The surface this binder covers is a patchwork of helices and loops, where exposed phenylalanine and methionine side chains lie among acidic ones. It belongs to a MIP18 family-like domain-containing protein from Thermoanaerobacter, and the binder is a helical minibinder of 71 residues.

Target sequence: MESEEFLDFAPIKFVGIDDKEEQNRIIDVLMSVVDPEIGIDIINLGLVYEIHKEDNKLYIIMTLTALGCPLADVLSNEVKNEVLSIGDYSEVEVKIVYSPPWDHDRLSSFARMELGL

Starting binder sequence: SAERRERRFEHALANAEFAFKKALKESRDEEIRRRLKRAYDETVEEIERDPPEGMRFARELLRAVRRIAAQ

Predicted structure:
């Protein structure tokens, strides 16, 4: 088994969260957030760059696949709501960043298969 | 809406099935392979018995596959 390939989601930088189970719980709920234009979740698309925890507040730093996506607010609200649903965090802030720009190399194996790449 | 809910279920199931097939194909350990197959078979049965809960079962399968494959 190739554990590294199986866990081949684009790397997410976790700051203030060293517990793998906590990291995985956050990733799991974020897999429920689907980009409605592409039909693939934001984890498999590689849109999430960093997740920072300060006290019990989370900051989720993510991007979009294309400039000018009209659904940025919708995705941000879904991310916030899904992470809050875990019940462990007092506040969740989502920051959409445009640098570094998203790159198709961040697509997971699942995402590549779904897109026919 | 009902269409959105069905689409999200289909996505969650596809994600879990892809992970299952990949883990099964790549596993060198017969015990891990048996645990993967059991998890998949149980999920199929659960979805058949209680279709409205299918999304939850699909998410649980993905989590189980990731845990089993990491061992």
């Amino acid at each position: 088994m190739e554990s590294e390939e199986f866990l081949d989601f684009a790397p997410i930088k976790f700051v203030g969260i060293d517990d793998k189970e906590e990291q995985n719980r956050i990733i799991d709920v974020l897999m429920s957030v689907v980009d409605p234009e592409i039909g693939i979740d934001i984890i498999n698309l590689g849109l999430v760059y960093e997740i920072h925890k300060e006290d019990n507040k989370l900051y989720i730093i993510m991007t979009l696949t294309a400039l000018g996506c009209p659904l940025a607010d919708v995705l941000s609200n879904e991310v916030k709501n899904e992470v809050l649903s875990i019940g462990d965090y007092s506040e969740v802030e989502v920051k959409i960043v445009y640098s570094p720009p998203w790159d198709h190399d961040r697509l997971s194996s699942f995402a590549r298969m779904e897109l026919g790449l | 809406s009902a269409e959105r809910r069905e689409r999200r279920f289909e996505h969650a199931l596809a994600n879990a099935e892809f992970a299952f097939k990949k883990a099964l194909k790549e596993s060198r350990d017969e015990e891990i392979r048996r645990r993967l197959k059991r998890a998949y078979d149980e999920t199929v049965e659960e979805i058949e018995r209680d279709p409205p809960e299918g999304m939850r079962f699909a998410r649980e399968l993905l989590r189980a596959v990731r845990r089993i494959a990491a061992q």

In the binder's first helix, His11 rests against the target's Val34, Ile40, Asp41 and Phe110. Binder residues Ala14, Asn15 and Phe18 also gather around target Phe110. From the binder's third helix, Arg59 hydrogen-bonds to target Ser32, Leu62 touches target Met31, Arg63 and Arg66 form salt bridges with target Asp28, and Arg66 and Ala69 lie against target Phe6.

However plausible they seem, the structures and binding effects described here are computed, not measured. Every mutation is in the binder, and each candidate is made from the running best and compared with it.

Q: What would you expect arginine 28 to valine, together with valine 65 to tryptophan, to do to the strength of binding?

A: They are predicted to weaken it, so the starting design remains the running best. Neither Arg28, in a binder loop, nor Val65, in the third helix, has a steady contact with the target, yet the candidate cannot be placed on the target with confidence. Lost contacts do not explain this; an effect on the binder's own fold is one possibility.

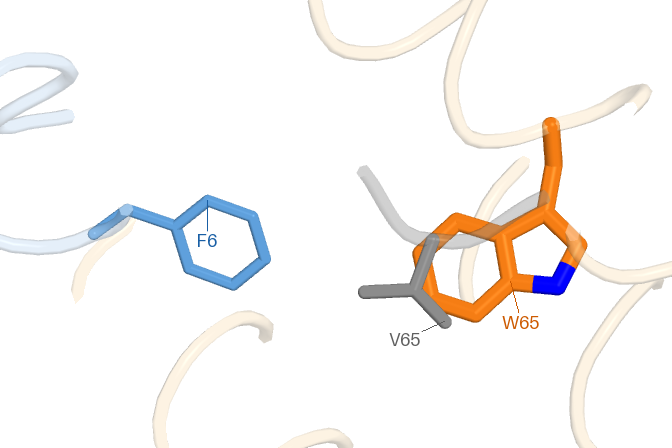
Valine 65 to tryptophan, overlaid on the earlier pose near target Phe6, with the old side chain gray, the new one orange and the target's residues blue. Here and below, any dashes link polar atoms that lie close in one sampled model; only those that persist from model to model count as bonds in the text.

Q: Briefly: histidine 11 to asparagine plus alanine 14 to arginine, and binding?

A: Predicted binding improves greatly, and this becomes the running best. Asn11 gives up histidine's contacts with target Gly39 and Phe110, but stays against target Val34 and Ile40 and still hydrogen-bonds to the side chain and backbone of target Asp41. Arg14 keeps alanine's contact with target Phe110 and reaches on to form a salt bridge with target Glu114. Binder Arg7 also comes to rest on target Pro36. The new charge pair is an appealing explanation, but the credit cannot be divided between the mutations.

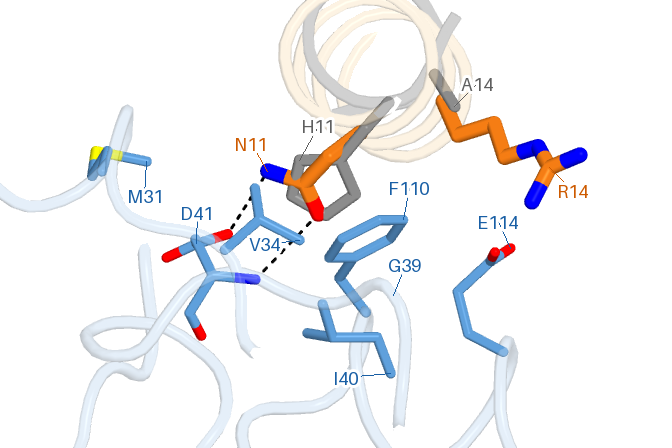
Histidine 11 to asparagine and alanine 14 to arginine, with target Val34, Ile40, Asp41, Phe110 and Glu114.

Q: Is binding gained or reduced with asparagine 15 to glycine and glutamate 26 to leucine?

A: Sharply reduced, in the prediction. In the running best, Asn15 lies against target Phe110, while Glu26 only grazes target Phe6. The candidate has no reliable bound arrangement. Glycine removes a side chain and tends to destabilize helices, which may matter here, though the leucine could contribute too.

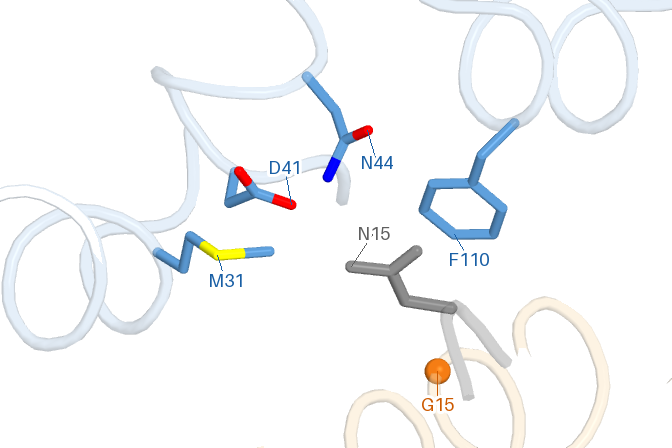
Asparagine 15 to glycine, overlaid on the earlier pose, with target Met31, Asp41, Asn44 and Phe110.

Q: Could phenylalanine 18 to serine weaken the interaction with the target?

A: Yes, it is expected to weaken it severely. The ring of Phe18 covers the target's Ser109, Phe110 and Met113, and with serine the binder finds no convincing position. A small polar side chain probably leaves this largely hydrophobic patch uncovered.

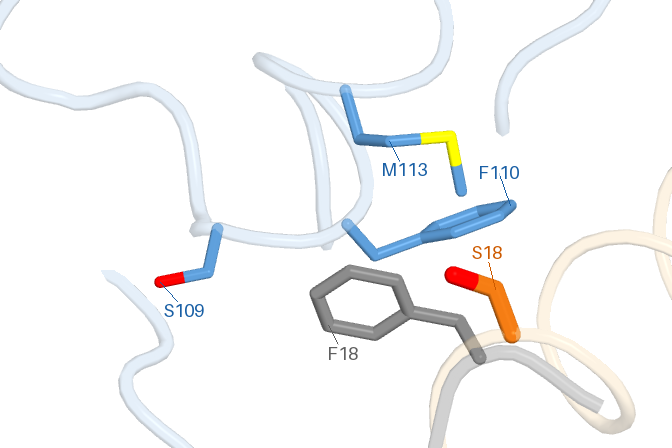
Phenylalanine 18 to serine, overlaid on the earlier pose, with target Ser109, Phe110 and Met113.

Q: Would arginine 8 to tyrosine with alanine 23 to glycine count as an affinity-maturing change?

A: No, predicted affinity erodes badly. Arg8 lies against target Ser32, hydrogen-bonds to its backbone and forms a salt bridge with target Glu82. Farther along the first helix, Ala23 touches target Phe6. The mutations remove both a positive charge and a helix-favoring methyl group, and either loss might explain why the binder's placement becomes uncertain.

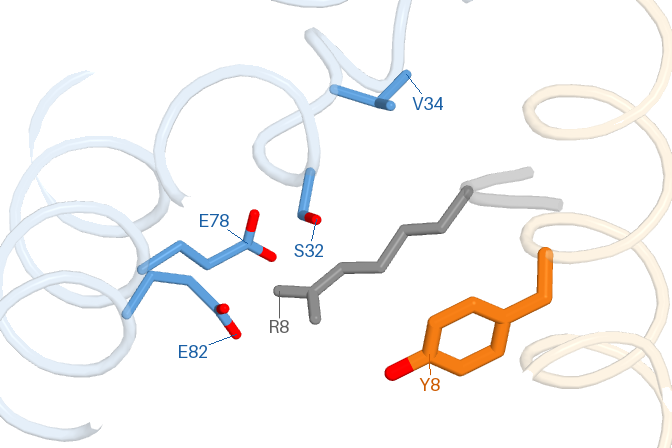
Arginine 8 to tyrosine, overlaid on the earlier pose, with target Ser32, Val34, Glu78 and Glu82.

Q: What, if anything, should arginine 8 to tyrosine do to binding when paired with arginine 59 to serine?

A: The pair is predicted to weaken it greatly, and no dependable complex emerges. Both arginines hydrogen-bond to target Ser32, from different helices, and Arg8 also pairs with target Glu82. Tyr8 is common to this candidate and the previous one, which casts suspicion on it without isolating its effect.

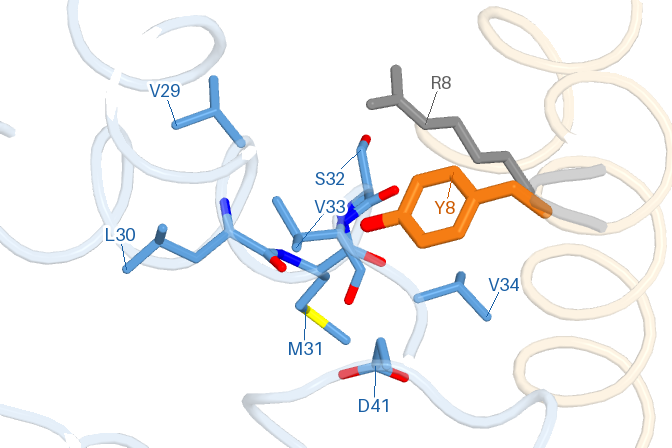
Arginine 8 to tyrosine, overlaid on the earlier pose, with target Met31, Ser32, Val34 and Asp41.

Q: In short, what does asparagine 15 to tyrosine do to binding?

A: It impairs modelled binding. Tyr15 touches target Phe110 as asparagine does, but the binder shifts. Its Arg4 and Met55 gain contacts with target Glu78 and Met31, respectively, and its Arg59 pairs with target Asp28. Meanwhile, binder Asn11 loses its packing against target Ile40 and Asp41 and its hydrogen bond to the latter's backbone. The bulky ring may be levering the helix away from that loop.

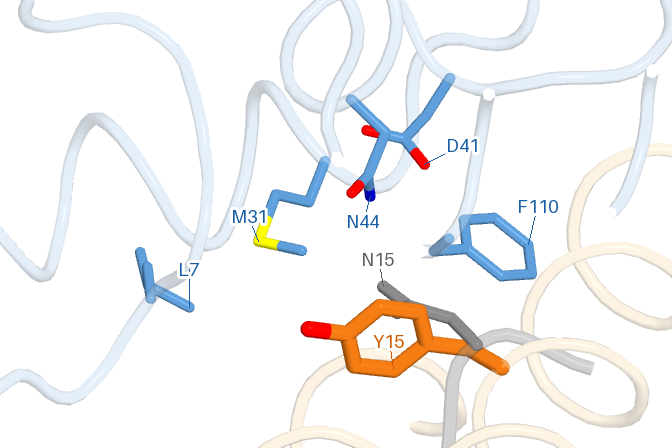
Asparagine 15 to tyrosine, with target Leu7, Met31, Asp41, Asn44 and Phe110.

Q: Does arginine 7 to tyrosine bring a gain or a reduction in binding?

A: A large computed reduction. Arg7, early in the first helix, rests on target Pro36, whereas Tyr7 meets target Val34. That exchange hardly explains so large an effect, although losing a positive charge near an acidic target may play a part.

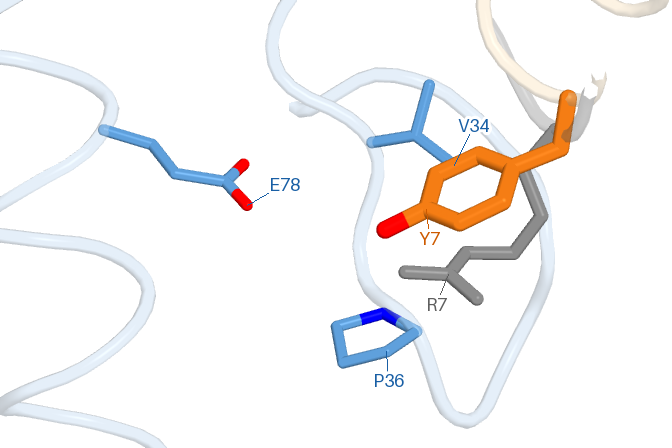
Arginine 7 to tyrosine, with target Val34, Pro36 and Glu78.

Q: Could arginine 14 to tryptophan loosen the interaction?

A: Yes, the prediction is much weaker binding, with no well-defined complex. Arg14 lies along target Phe110 and ends in a salt bridge with target Glu114. Tryptophan offers a broad nonpolar face but is rigid and uncharged, so the site seems to favor arginine's flexible reach and positive tip.

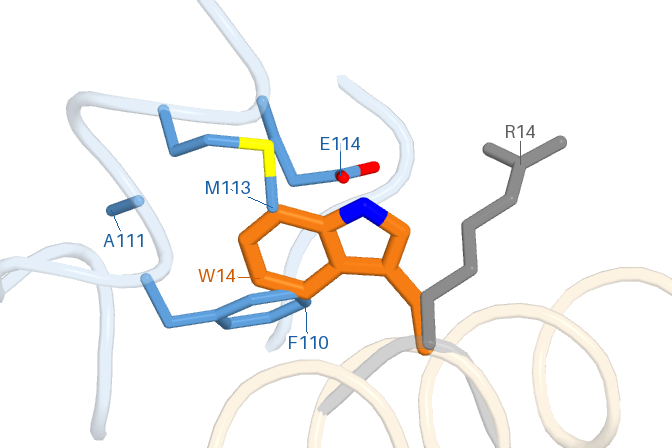
Arginine 14 to tryptophan, overlaid on the earlier pose, with target Phe110, Met113 and Glu114.

Q: Would phenylalanine 18 to tryptophan plus lysine 22 to phenylalanine mature affinity?

A: No, computed affinity falls steeply. Phe18 sits on the patch around target Phe110, while Lys22 lies against target Phe6 and hydrogen-bonds to its backbone. The new contacts cannot be trusted, because the pose is uncertain. Tryptophan may be too large, and a phenylalanine side chain cannot donate lysine's hydrogen bond, but these effects are not separated.

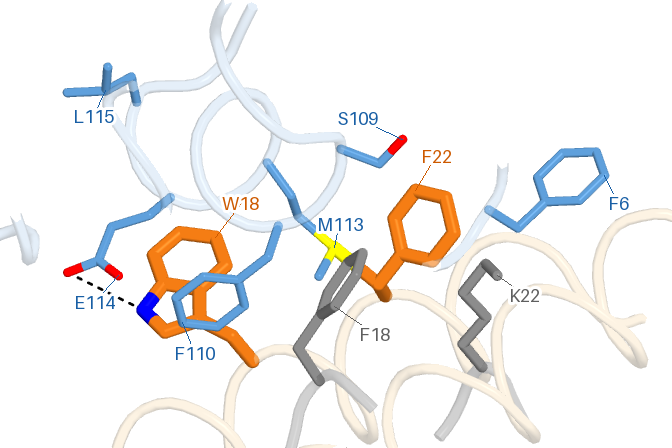
Phenylalanine 18 to tryptophan and lysine 22 to phenylalanine, with target Phe6, Ser109, Phe110 and Met113.

Q: How would you expect methionine 55 to glutamate to affect the strength of binding?

A: It is predicted to strengthen it, and the mutation joins the running best. Met55, in the third helix, only brushes target Ser32, whereas Glu55 hydrogen-bonds to it. Binder Arg59 gains a salt bridge with target Asp28, although binder Arg8 loses its hydrogen bond to the backbone of target Ser32. A carboxylate is a good partner for a serine hydroxyl, which plausibly accounts for the gain.

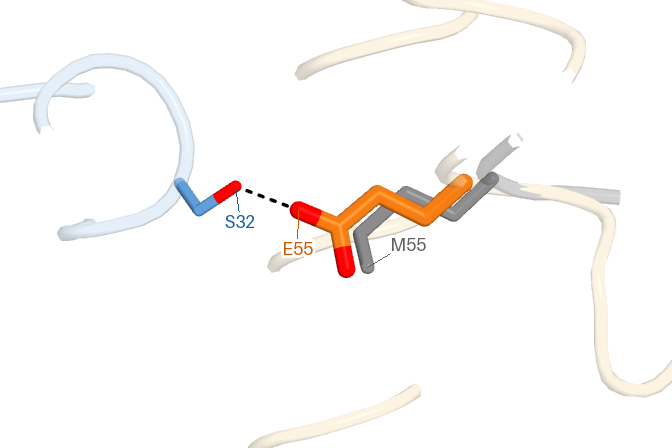
Methionine 55 to glutamate, with target Ser32.

Q: Briefly: asparagine 11 to leucine, and binding?

A: Predicted binding is impaired. Leu11 touches target Ile40 and Phe110 but lacks asparagine's contact with target Val34 and its hydrogen bonds to target Asp41. Binder Arg59 makes new contacts with target Asp28 and Met31, while binder Arg7 leaves target Pro36 and binder Ala69 leaves target Phe6. Leucine is close to asparagine in size, so the missing polar amide is the likely cause.

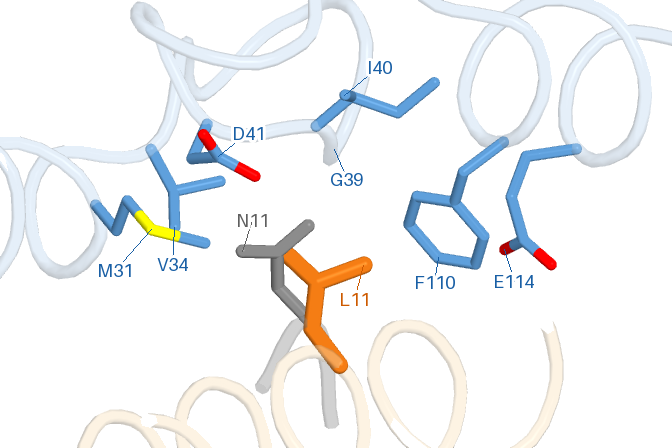
Asparagine 11 to leucine, with target Val34, Ile40, Asp41 and Phe110.

Q: Is binding gained or reduced with asparagine 15 to leucine?

A: Gained, according to the prediction, and this candidate becomes the running best. Leu15 keeps the contact with target Phe110, and binder Arg66 takes over from Arg59 and Arg63 in pairing with target Asp28. Leucine probably suits the aromatic neighbor better than a polar amide does, without tyrosine's bulk, and it also favors a helix more than asparagine does.

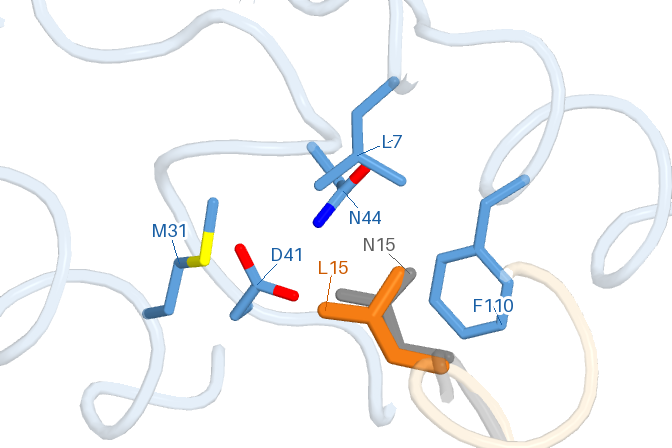
Asparagine 15 to leucine, with target Leu7, Met31, Asp41, Asn44 and Phe110.

Q: Might lysine 22 to leucine weaken the interaction?

A: Yes, it is expected to weaken it greatly. Lys22 lies against target Phe6, and with leucine the binder has no clear resting place. That contact alone does not explain the loss, since leucine can also pack against a ring. Lysine's length, its charge or the backbone hydrogen bond it makes in an earlier design may matter.

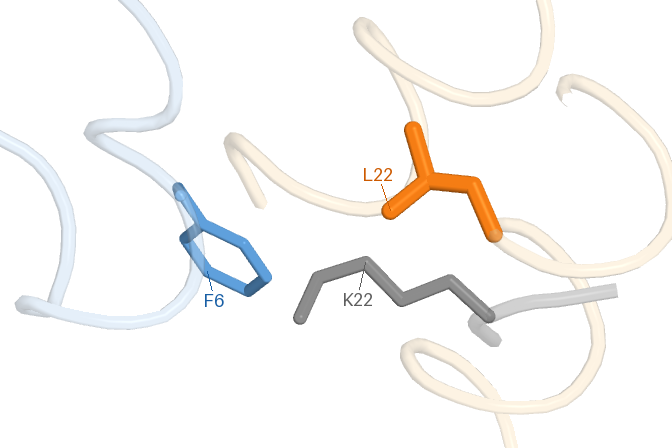
Lysine 22 to leucine, with target Phe6.

Q: Would arginine 8 to leucine with phenylalanine 18 to threonine be considered affinity-maturing?

A: No, modelled affinity drops heavily, and the binder's position is unresolved. Leucine cannot keep the salt bridge from Arg8 to target Glu82, and threonine is probably too small to span the target's Ser109, Phe110 and Met113. The earlier serine result suggests that losing Phe18 could be enough by itself.

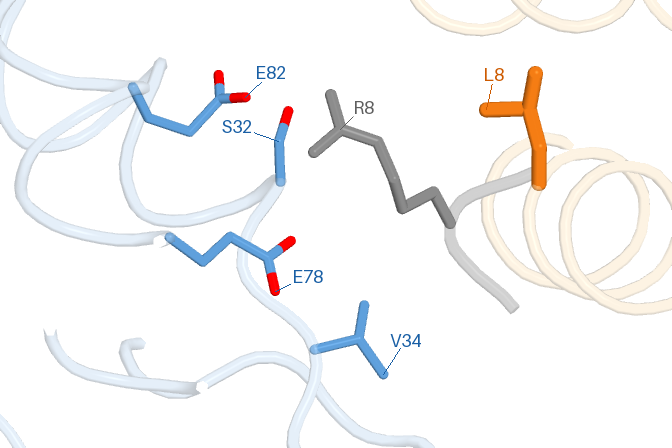
Arginine 8 to leucine, overlaid on the earlier pose, with target Ser32, Val34, Glu78 and Glu82.

Q: What effect on binding would you expect from asparagine 11 to leucine plus leucine 15 to glutamine?

A: Much weaker binding is predicted. Leu11 again touches target Ile40 and Phe110 and forfeits the hydrogen bonds to target Asp41. Gln15 stays on target Phe110 and adds a hydrogen bond to target Asn44. Binder Lys22 and Leu62 gain contacts with the target's Phe6 backbone and Met31, but the contact with target Pro36 and the salt bridges to target Glu82 and Asp28 disappear. The additions apparently fail to cover the losses.

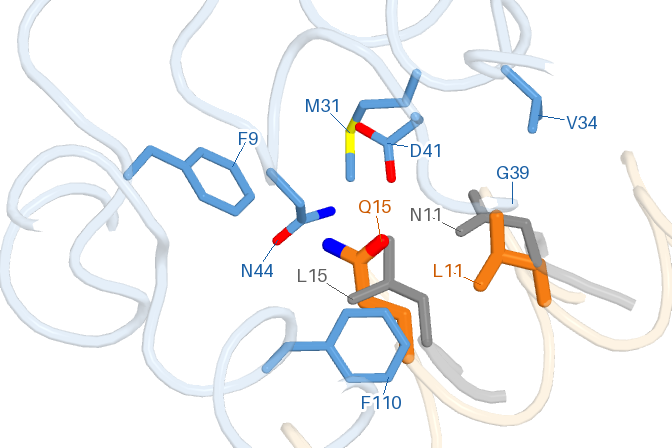
Asparagine 11 to leucine and leucine 15 to glutamine, with target Val34, Asp41, Asn44 and Phe110.

Q: What does arginine 66 to glutamate mean for binding?

A: It severely impairs computed binding, leaving no credible bound pose. Arg66, in the third helix, leans on target Leu7 and forms a salt bridge with target Asp28. Reversing its charge probably turns that attraction into repulsion.

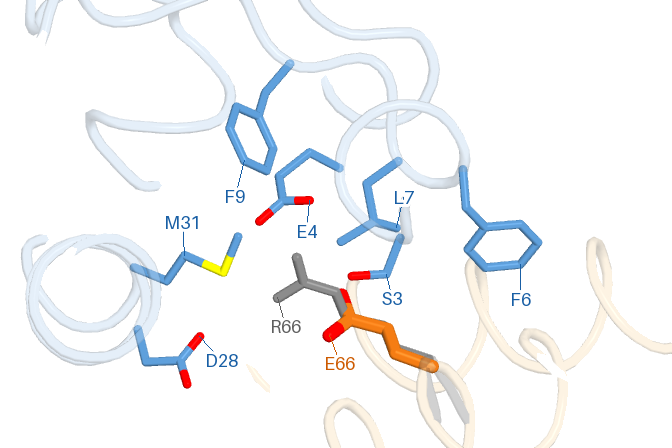
Arginine 66 to glutamate, overlaid on the earlier pose, with target Glu4, Phe6, Leu7 and Asp28.

Q: Does binding rise or fall with asparagine 11 to tryptophan and arginine 14 to valine?

A: It is predicted to fall a long way, and the complex is no longer modelled with confidence. Tryptophan is probably too bulky for the place where Asn11 bonds to target Asp41, and valine cannot reproduce the salt bridge from Arg14 to target Glu114. Either mutation, or both, could be responsible.

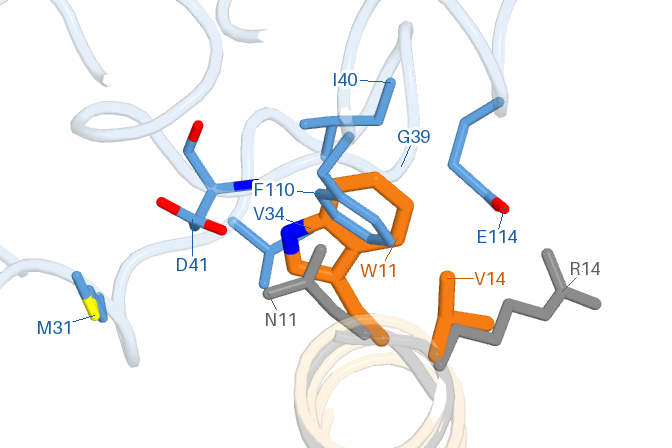
Asparagine 11 to tryptophan and arginine 14 to valine, overlaid on the earlier pose, with target Val34, Asp41, Phe110 and Glu114.

Q: Could alanine 23 to phenylalanine with leucine 62 to methionine weaken the interaction?

A: Yes, the expected weakening is large. In the running best, Ala23 meets target Phe6 and Leu62 meets target Leu7, while the candidate's placement is doubtful. A ring may crowd a space that suits a methyl group, although a cost from the more flexible methionine cannot be excluded.

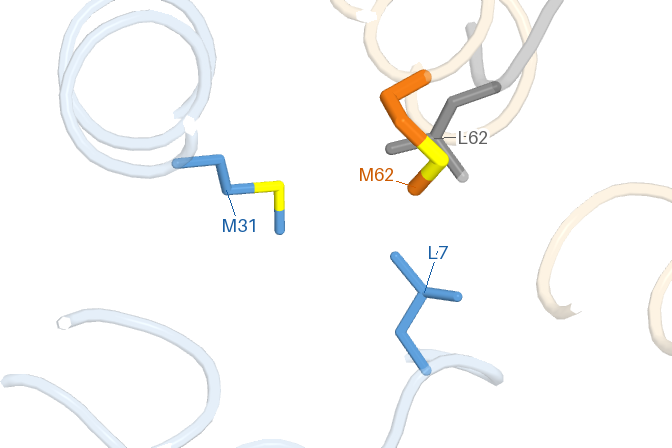
Leucine 62 to methionine, with target Leu7 and Met31.

The best design overall carries histidine 11 to asparagine, alanine 14 to arginine, asparagine 15 to leucine and methionine 55 to glutamate. It is predicted to bind far better than the starting design, and its interface is modelled with confidence.

Final binder sequence: SAERRERRFENALRLAEFAFKKALKESRDEEIRRRLKRAYDETVEEIERDPPEGERFARELLRAVRRIAAQ

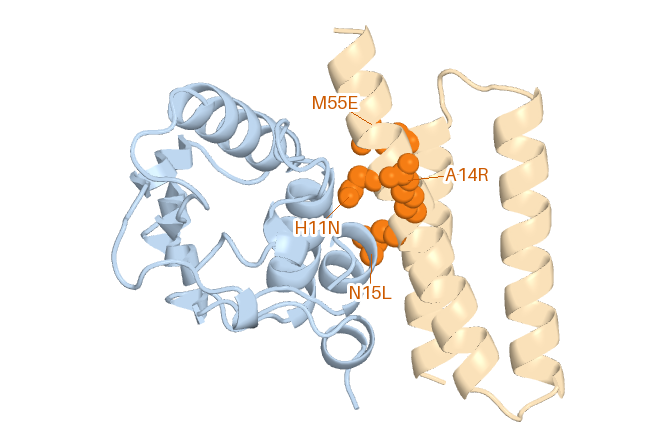
The whole final complex, with the target pale blue, the binder pale orange and the side chains that differ from the start as orange spheres.

Against this target, the predictions favor a first helix that covers the hydrophobic patch around target Phe110. That means phenylalanine at binder position 18, a medium-sized nonpolar residue such as leucine at 15, and arginine at 14, where it also reaches target Glu114. Binder position 11 does best with a compact polar side chain that hydrogen-bonds to target Asp41. On the third helix, a hydrogen-bond acceptor such as Glu55 suits target Ser32.

Around these positions, the favored design meets acidic residues with positive charge: binder Arg4, Arg8 and Arg66 pair with target Glu78, Glu82 and Asp28, respectively, though of these only Arg66 is tested alone. The predictions also favor keeping binder Arg7 on target Pro36 and binder Lys22 on target Phe6. Binder Ala23, Leu62 and Ala69 complete the cover over target Phe6 and Leu7, with less evidence about each.

The changes to avoid in the binder, by these predictions, are shrinking Phe18, reversing the charge at 66, putting a large aromatic ring at 7, 14 or 15, and replacing Asn11 or Lys22 with leucine simply because a hydrophobic target residue lies nearby.